A lysine on one of the target's strands marked the binding site, making hydrogen bonds with the backbone near the binder's C-terminus. Beside it ran a sheet bearing leucine, isoleucine and valine side chains, with charged residues around them. The target was a lipid/polyisoprenoid-binding YceI-like domain-containing protein from Flavobacteriaceae, and the binder was an 89-residue minibinder of three helices.

Target sequence: MKSILKSAIILATFLGSLGSQNVFAQNRYVERNGEIQFEASEKLFEEVKATHESVTGILDVATGEIAVLALVKGFRFKNSLMEEHFNENYIESEKYPKASFKGKLNGFDFESLTDNWTNISVDGKLILHGKEKLITPALMFRKLDGSVVMKGSFIAAPSDFDIKIPKIVENKIAKEVTINVEFNFSKK

Starting binder: SRYRRILARYRRIIRRLVRQLRRTRRRLARYQRRYGHGGGYARRLQREIARLRAIIARLRQEYVVVLWDAIYAGVLSLSEFVEYIQMMP

The predicted pose of the binder on its target:
Amino acid sequence: MKSILKSAIILATFLGSLGSQNVFAQNRYVERNGEIQFEASEKLFEEVKATHESVTGILDVATGEIAVLALVKGFRFKNSLMEEHFNENYIESEKYPKASFKGKLNGFDFESLTDNWTNISVDGKLILHGKEKLITPALMFRKLDGSVVMKGSFIAAPSDFDIKIPKIVENKIAKEVTINVEFNFSKK
Amino acid sequence: SRYRRILARYRRIIRRLVRQLRRTRRRLARYQRRYGHGGGYARRLQREIARLRAIIARLRQEYVVVLWDAIYAGVLSLSEFVEYIQMMP
Repeated sequence: MKSILKSAIILATFLGSLGSQNVFAQNRYVERNGEIQFEASEKLFEEVKATHESVTGILDVATGEIAVLALVKGFRFKNSLMEEHFNENYIESEKYPKASFKGKLNGFDFESLTDNWTNISVDGKLILHGKEKLITPALMFRKLDGSVVMKGSFIAAPSDFDIKIPKIVENKIAKEVTINVEFNFSKK
Repeated sequence: SRYRRILARYRRIIRRLVRQLRRTRRRLARYQRRYGHGGGYARRLQREIARLRAIIARLRQEYVVVLWDAIYAGVLSLSEFVEYIQMMP
């Protein structure tokens, strides 16, 4: 116990800033505080909504490849009991701590992107609750102040990822969940 | 690279702690079935579970920060980023 804790603390304090410009990284646009919101409320019932504001995203503007990582414990609910149930009963964050996506923007051309919104389908694999699903969300992209902004929504069904909805709340939670995303990818 | 070694060390530590958390949870469940809930021993196990959860959560966050730094520095490819996400316990 003590040696493991000491090792964790020592490792954590060793990581200094490693910022430097690298030629091979110039096509990578990154976001460390991407936003994902979901709402699973049925109408006329309590709001079941959560927001995550620390989502990591990487976009390669030369290839249109994209990767996204969310530690699911970062989802915040207004109600702390609801947040606890989400982590323990729905997503099982101890066992399945991460949600990830790896995909490619179809027909992406960085040089032609303007500050007007362009709808681009993103073809990739979502891994959530230990299950994989191929999805193709259609999202909006624009170039703004040297950054690439990605915004939009798509539908996810908890059942596709073996996420069990407890019987006591089954009629209060939508079978399809709207996922809203907003990322601002900056060159670094 | 140094990044890869650091990430591997995080994975080993997190994996060890996750196993310890799992064992402690099973021990608490077994005790409560046999003796009911309450009592000092059960409360001590619950505090240990809470402590392990907090440490694991912090280490996972730190892993993501190091992973991000490695991608930003150009040391890891985007495909390797996905691979390292999958390997994180």

The binder's third helix and the end of its second lay against the sheet, while its Arg25 and Arg53 paired with target glutamates. All structures and effects on binding here were computed, so they are plausible estimates and not measurements.

## Round 1: Ile85 to Phe

With Ile85 changed to Phe, predicted binding was greatly enhanced. In the third helix, the isoleucine had rested against target Leu69 and Lys98. Phenylalanine lost a backbone hydrogen bond to Lys98 but still packed against both residues, and also reached target Ala70 and Leu71. In this background, the broad ring probably helped by covering more nonpolar surface. The replacement was carried forward.

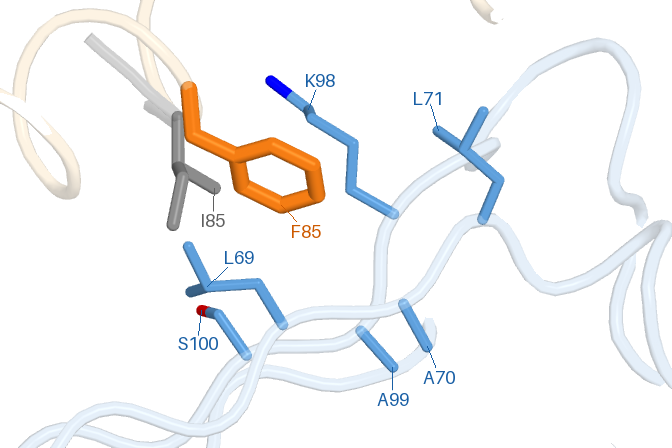
Ile85 to Phe, with the old side chain in gray, the new one in orange, and target residues including Leu69, Leu71 and Lys98 in blue. Only one of the repeated predictions is pictured each time, with dashes for its possible hydrogen bonds; only those that persist from model to model count as bonds in the text.

## Round 2: Arg25 to Lys

Replacing Arg25 with Lys was predicted to be neutral for binding. This first-helix residue kept its salt bridge to target Glu94, although it no longer packed against it. Either positive side chain apparently served, and arginine stayed.

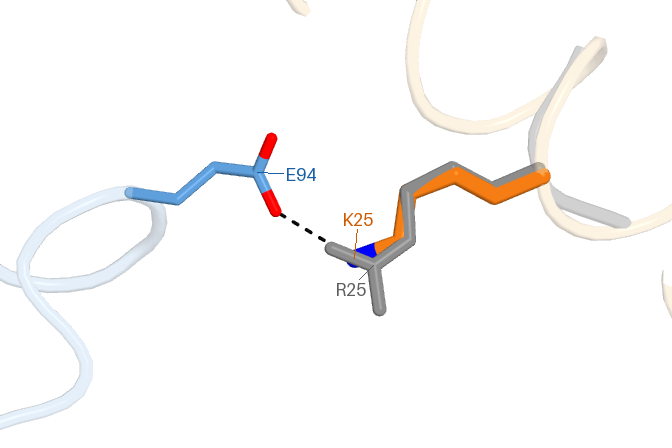
Arg25 to Lys beside target Glu94.

## Round 3: Phe85 to Leu

The predicted effect of Phe85 to Leu, judged against the best design so far, was a large reduction in binding. Phenylalanine had spanned target Leu69, Ala70, Leu71 and Lys98, whereas the leucine variant could not be placed reliably, leaving no new contacts to interpret. Hydrophobic character alone seemed insufficient here, and phenylalanine was retained.

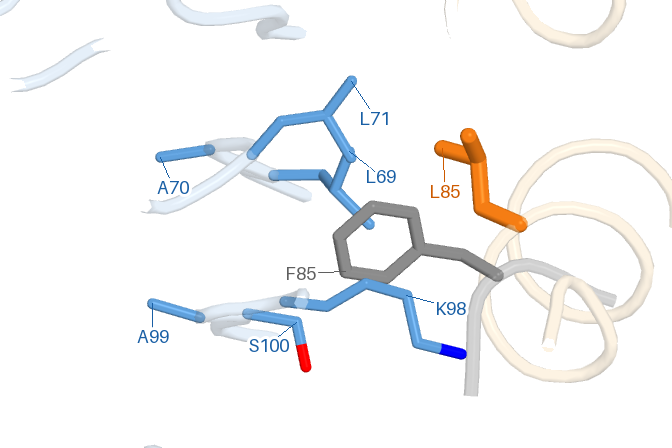
Phe85 to Leu, with target Leu69 through Leu71 and Lys98 through Ser100.

## Round 4: Met88 to Trp

In modelled binding, the Met88 to Trp variant fell far short of the best design so far. From the binder's terminal loop, tryptophan kept methionine's packing and backbone hydrogen bond with target Lys98 and added contact with target Leu71. However, the binder shifted, and its Trp68 lost contact with target Glu31. The rigid indole may have been too bulky for the original arrangement, and methionine stayed.

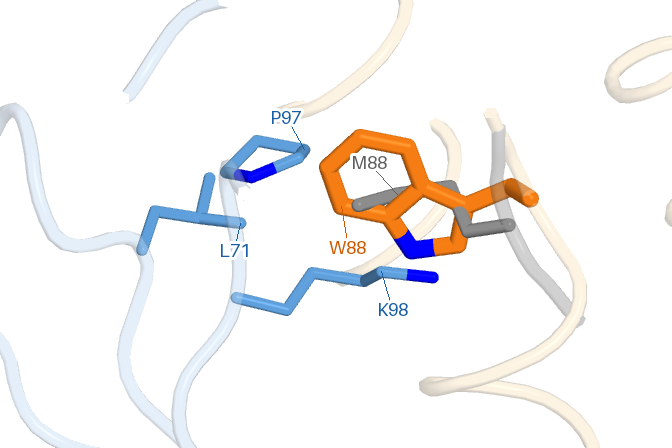
Met88 to Trp near target Leu71, Pro97 and Lys98, with the old binder laid onto the new pose.

## Round 5: Gln61 to Val

With Gln61 changed to Val, predicted binding was preserved. Both side chains only grazed target Leu71 from the second helix, so the nonpolar one probably buried too little surface to matter. Glutamine remained.

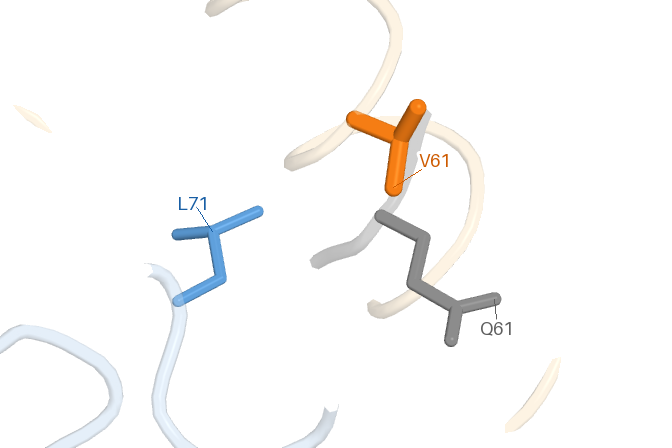
Gln61 to Val near target Leu71.

## Round 6: Arg60 to Phe

Replacing Arg60 with Phe was computed to be strongly unfavorable for binding. Both residues lay against target Pro97 from the second helix. Further along that helix, Val64 lost target Leu71 and Trp68 lost target Glu31, although the third helix gained contacts. A stiff ring may have disturbed how the second helix sat. Arginine was kept.

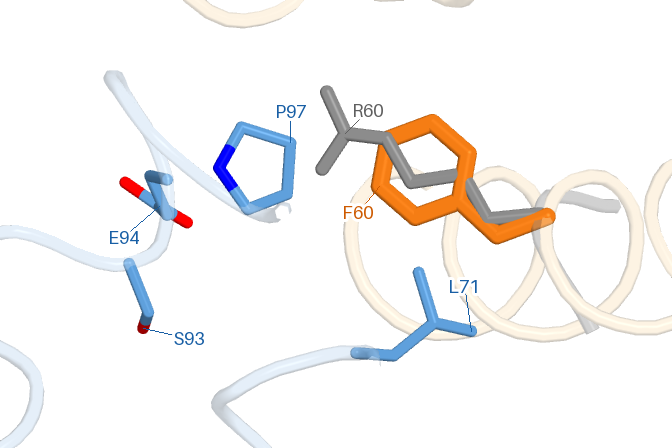
Arg60 to Phe among target Leu71, Ser93, Glu94 and Pro97.

## Round 7: Leu76 to Gln

The expected effect of Leu76 to Gln on binding was neutral. This loop residue hydrogen-bonded to target Arg28 through its backbone before and after the change, which probably explained why a polar side chain did as well as a nonpolar one. Leucine stayed.

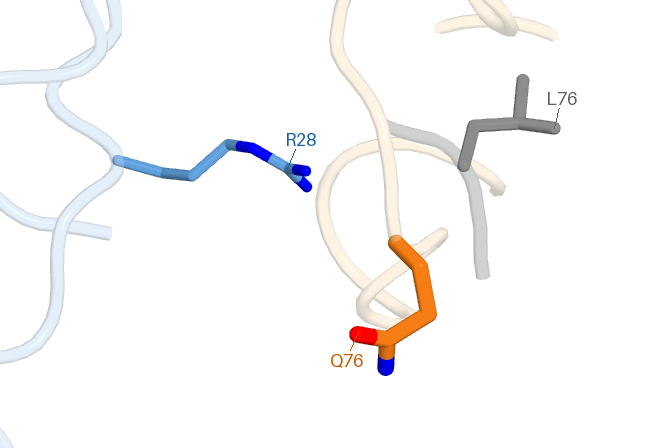
Leu76 to Gln beside target Arg28, with the old binder superimposed on the new pose.

## Round 8: Tyr72 to Trp

The Tyr72 to Trp variant's predicted binding paralleled that of the best design so far. Near the end of the second helix, tyrosine had touched target Val30, Arg32 and Lys188. Tryptophan gave up Arg32 and gained a backbone hydrogen bond to Lys188, while binder Trp68 lost its hydrogen bond to target Thr56. Gains and losses may have cancelled, and tyrosine remained.

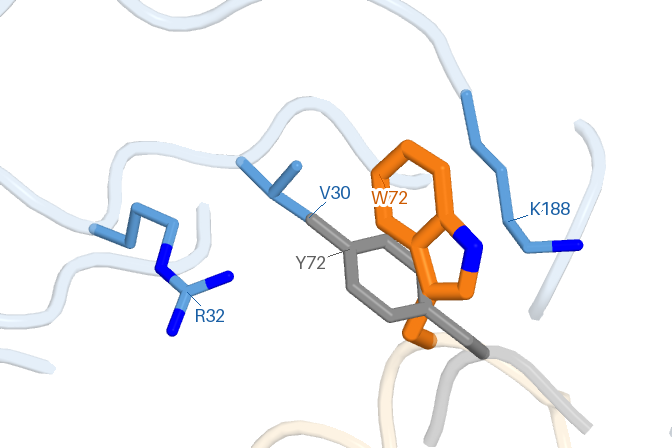
Tyr72 to Trp against target Val30, Arg32 and Lys188.

## Round 9: Arg60 to Met

With Arg60 changed to Met, modelled binding was maintained. Methionine kept the contact with target Pro97 and added target Leu71, although the binder shifted and its Trp68 lost the hydrogen bond to target Thr56. Set beside the phenylalanine result, this suggested that a flexible, unbranched chain mattered more here than positive charge. Arginine was retained.

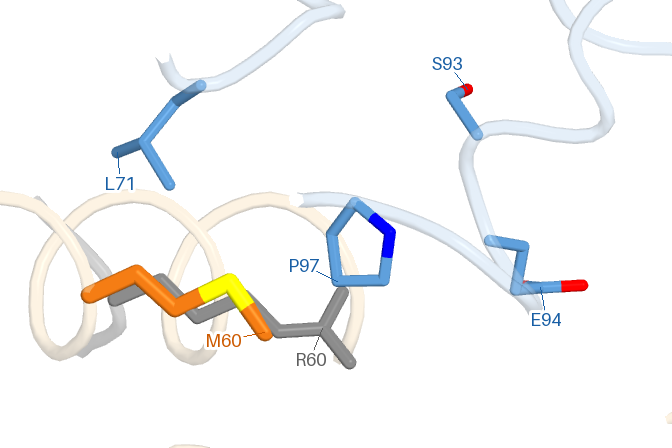
Arg60 to Met among target Leu71, Ser93, Glu94 and Pro97.

## Round 10: Val65 to Asp

Replacing Val65 with Asp was predicted to be favorable for binding. Valine, in the second helix, had made no consistent contact with the target, whereas aspartate formed a salt bridge with Arg32 in a target loop. The new charge pair presumably outweighed the loss of packing between binder Trp68 and target Ile58. Asp65 was carried forward alongside Phe85.

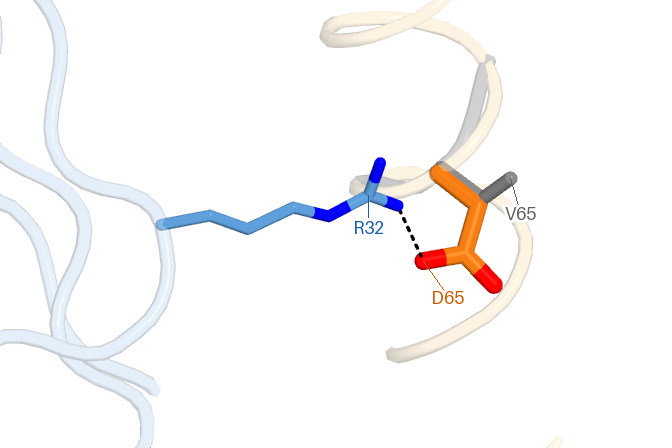
Val65 to Asp beside target Arg32.

## Round 11: Phe81 to Met

Judged against the best design so far, the computed effect of Phe81 to Met on binding was neutral. The third-helix ring had covered target Thr56, Ile58 and Leu69, while methionine touched target Arg28 and Ile58. Binder Ile71 also lost its contacts with Arg28. The contacts did not explain why these losses cost so little. Phenylalanine stayed.

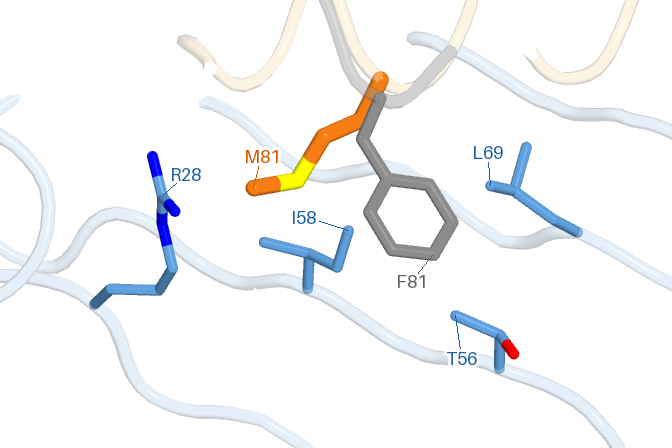
Phe81 to Met with target Arg28, Thr56, Ile58 and Leu69.

## Round 12: Leu78 to Lys

The Leu78 to Lys variant underperformed the best design so far in predicted binding. Early in the third helix, leucine had nestled against target Ile58, Glu65, Ile66 and Ala67. Lysine kept only Ile58 of these and touched target Asp60 without forming a salt bridge, while binder Ser79 lost its hydrogen bond to target Lys102. A charged chain probably suited this largely nonpolar patch poorly, and leucine was kept.

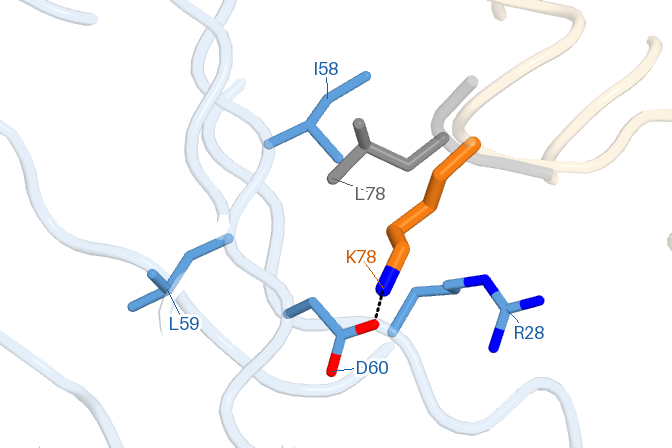
Leu78 to Lys near target Arg28, Ile58 and Asp60, with the old binder laid onto the new pose.

## Round 13: Ile71 to Val

With Ile71 changed to Val, binding was predicted to be preserved. The shorter side chain no longer reached from the second helix to target Arg28 and Ile58, but the backbone hydrogen bond to Arg28 survived. The lost packing apparently contributed little. Isoleucine remained.

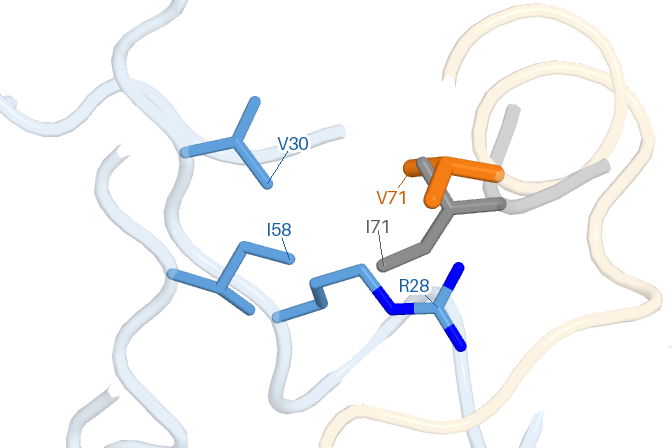
Ile71 to Val near target Arg28, Val30 and Ile58.

## Round 14: Arg25 to Glu

Replacing Arg25 with Glu was neutral for modelled binding. The charge reversal removed this residue's salt bridges to target Glu88 and Glu94 and left it without a lasting partner. Binder Arg53 also lost its bridge to Glu94, but binder Arg60 gained one. That exchange may have compensated, or these charge pairs may have been worth little, as is common in water-exposed positions. Arginine stayed.

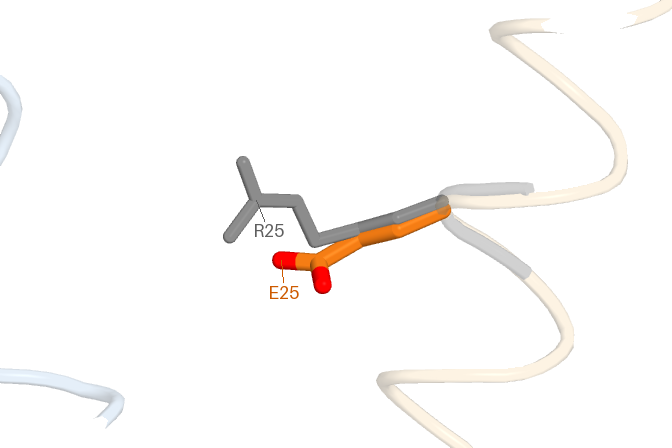
Arg25 to Glu, with the old binder superimposed on the new pose and no target residue close enough to draw.

## Round 15: Arg22 to His

The predicted effect of Arg22 to His on binding was neutral. Arginine had only brushed target Glu94 and Lys95 from the first helix, and histidine made no persistent contact. There was probably little to lose, and the replacement was not adopted.

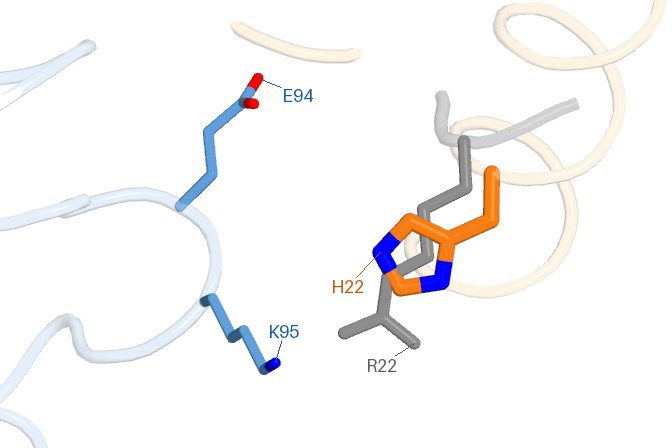
Arg22 to His near target Glu94 and Lys95.

## Round 16: Val75 to Leu

The Val75 to Leu variant's computed binding roughly matched that of the best design so far. This loop valine had lain just within reach of target Gln21, and leucine found no stable partner, suggesting a peripheral position. Binder Gln86 lost its hydrogen bond to target Ser100 without evident cost. Valine remained.

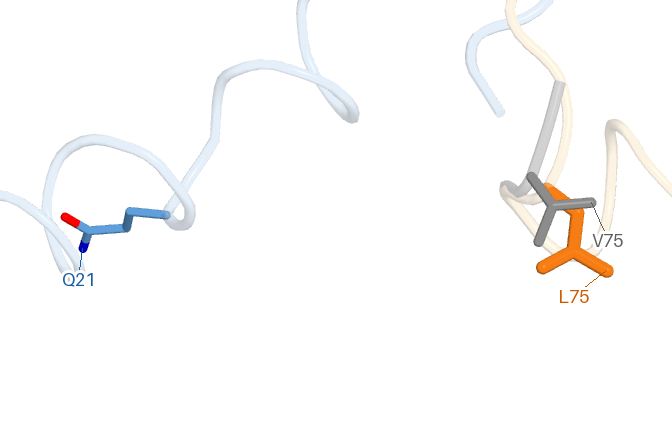
Val75 to Leu near target Gln21.

## Round 17: Phe85 to Ile

With Phe85 changed back to Ile, predicted binding was about the same. The ring had covered target Leu69, Ala70, Leu71, Lys98 and Ser100. Isoleucine packed only against Leu69 but regained the backbone hydrogen bond to Lys98, while binder Phe81 picked up target Ala67 and binder Met88 picked up target Pro97.

The same two side chains had differed greatly in round 1, before the binder carried Asp65. Its salt bridge may have made the interface less dependent on the ring, although the contacts did not settle this. Phenylalanine was retained.

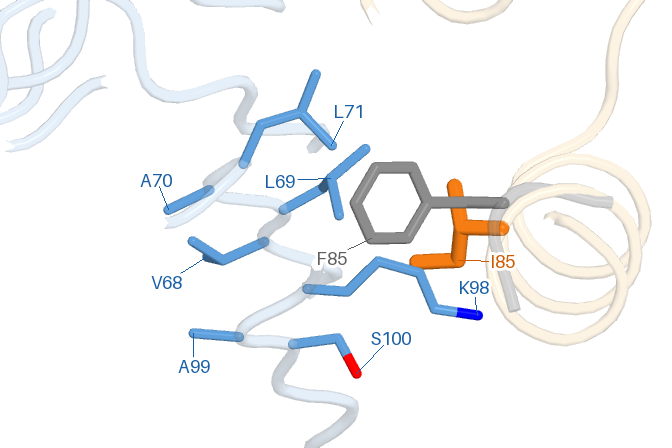
Phe85 to Ile, with target Val68 through Leu71 and Lys98 through Ser100.

## What the predictions favored

The best design overall combined Ile85 to Phe with Val65 to Asp. It ranked far above the start in predicted binding, and its interface was modelled with confidence.

Final binder: SRYRRILARYRRIIRRLVRQLRRTRRRLARYQRRYGHGGGYARRLQREIARLRAIIARLRQEYVDVLWDAIYAGVLSLSEFVEYFQMMP

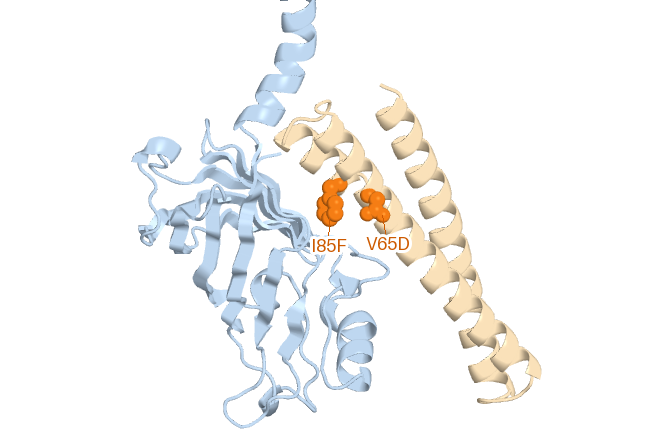
The final complex, with the target in pale blue, the binder in pale orange, and the changed side chains, Asp65 and Phe85, as orange spheres.

The predictions favored a binder that laid nonpolar side chains across target Ile58, Ala67, Leu69 and Leu71 and offered an acidic residue, Asp65, to target Arg32. On the sheet, leucine suited binder position 78 and phenylalanine was the most dependable choice at 85, although isoleucine matched it once Asp65 was present. Position 81 accepted phenylalanine or methionine, position 72 tyrosine or tryptophan, and position 60 a flexible arginine or methionine. Binder Trp68 lay against target Val30, Glu31, Arg32 and Thr56, but it was never replaced, so its importance remained untested. Backbone hydrogen bonds to target Arg28 and Lys98 accompanied this packing.

The predictions argued against lysine at binder position 78, leucine at 85, and bulky rings at 60 and 88. The replacements tried at positions 22, 25, 61, 71, 75 and 76 made little difference to expected binding.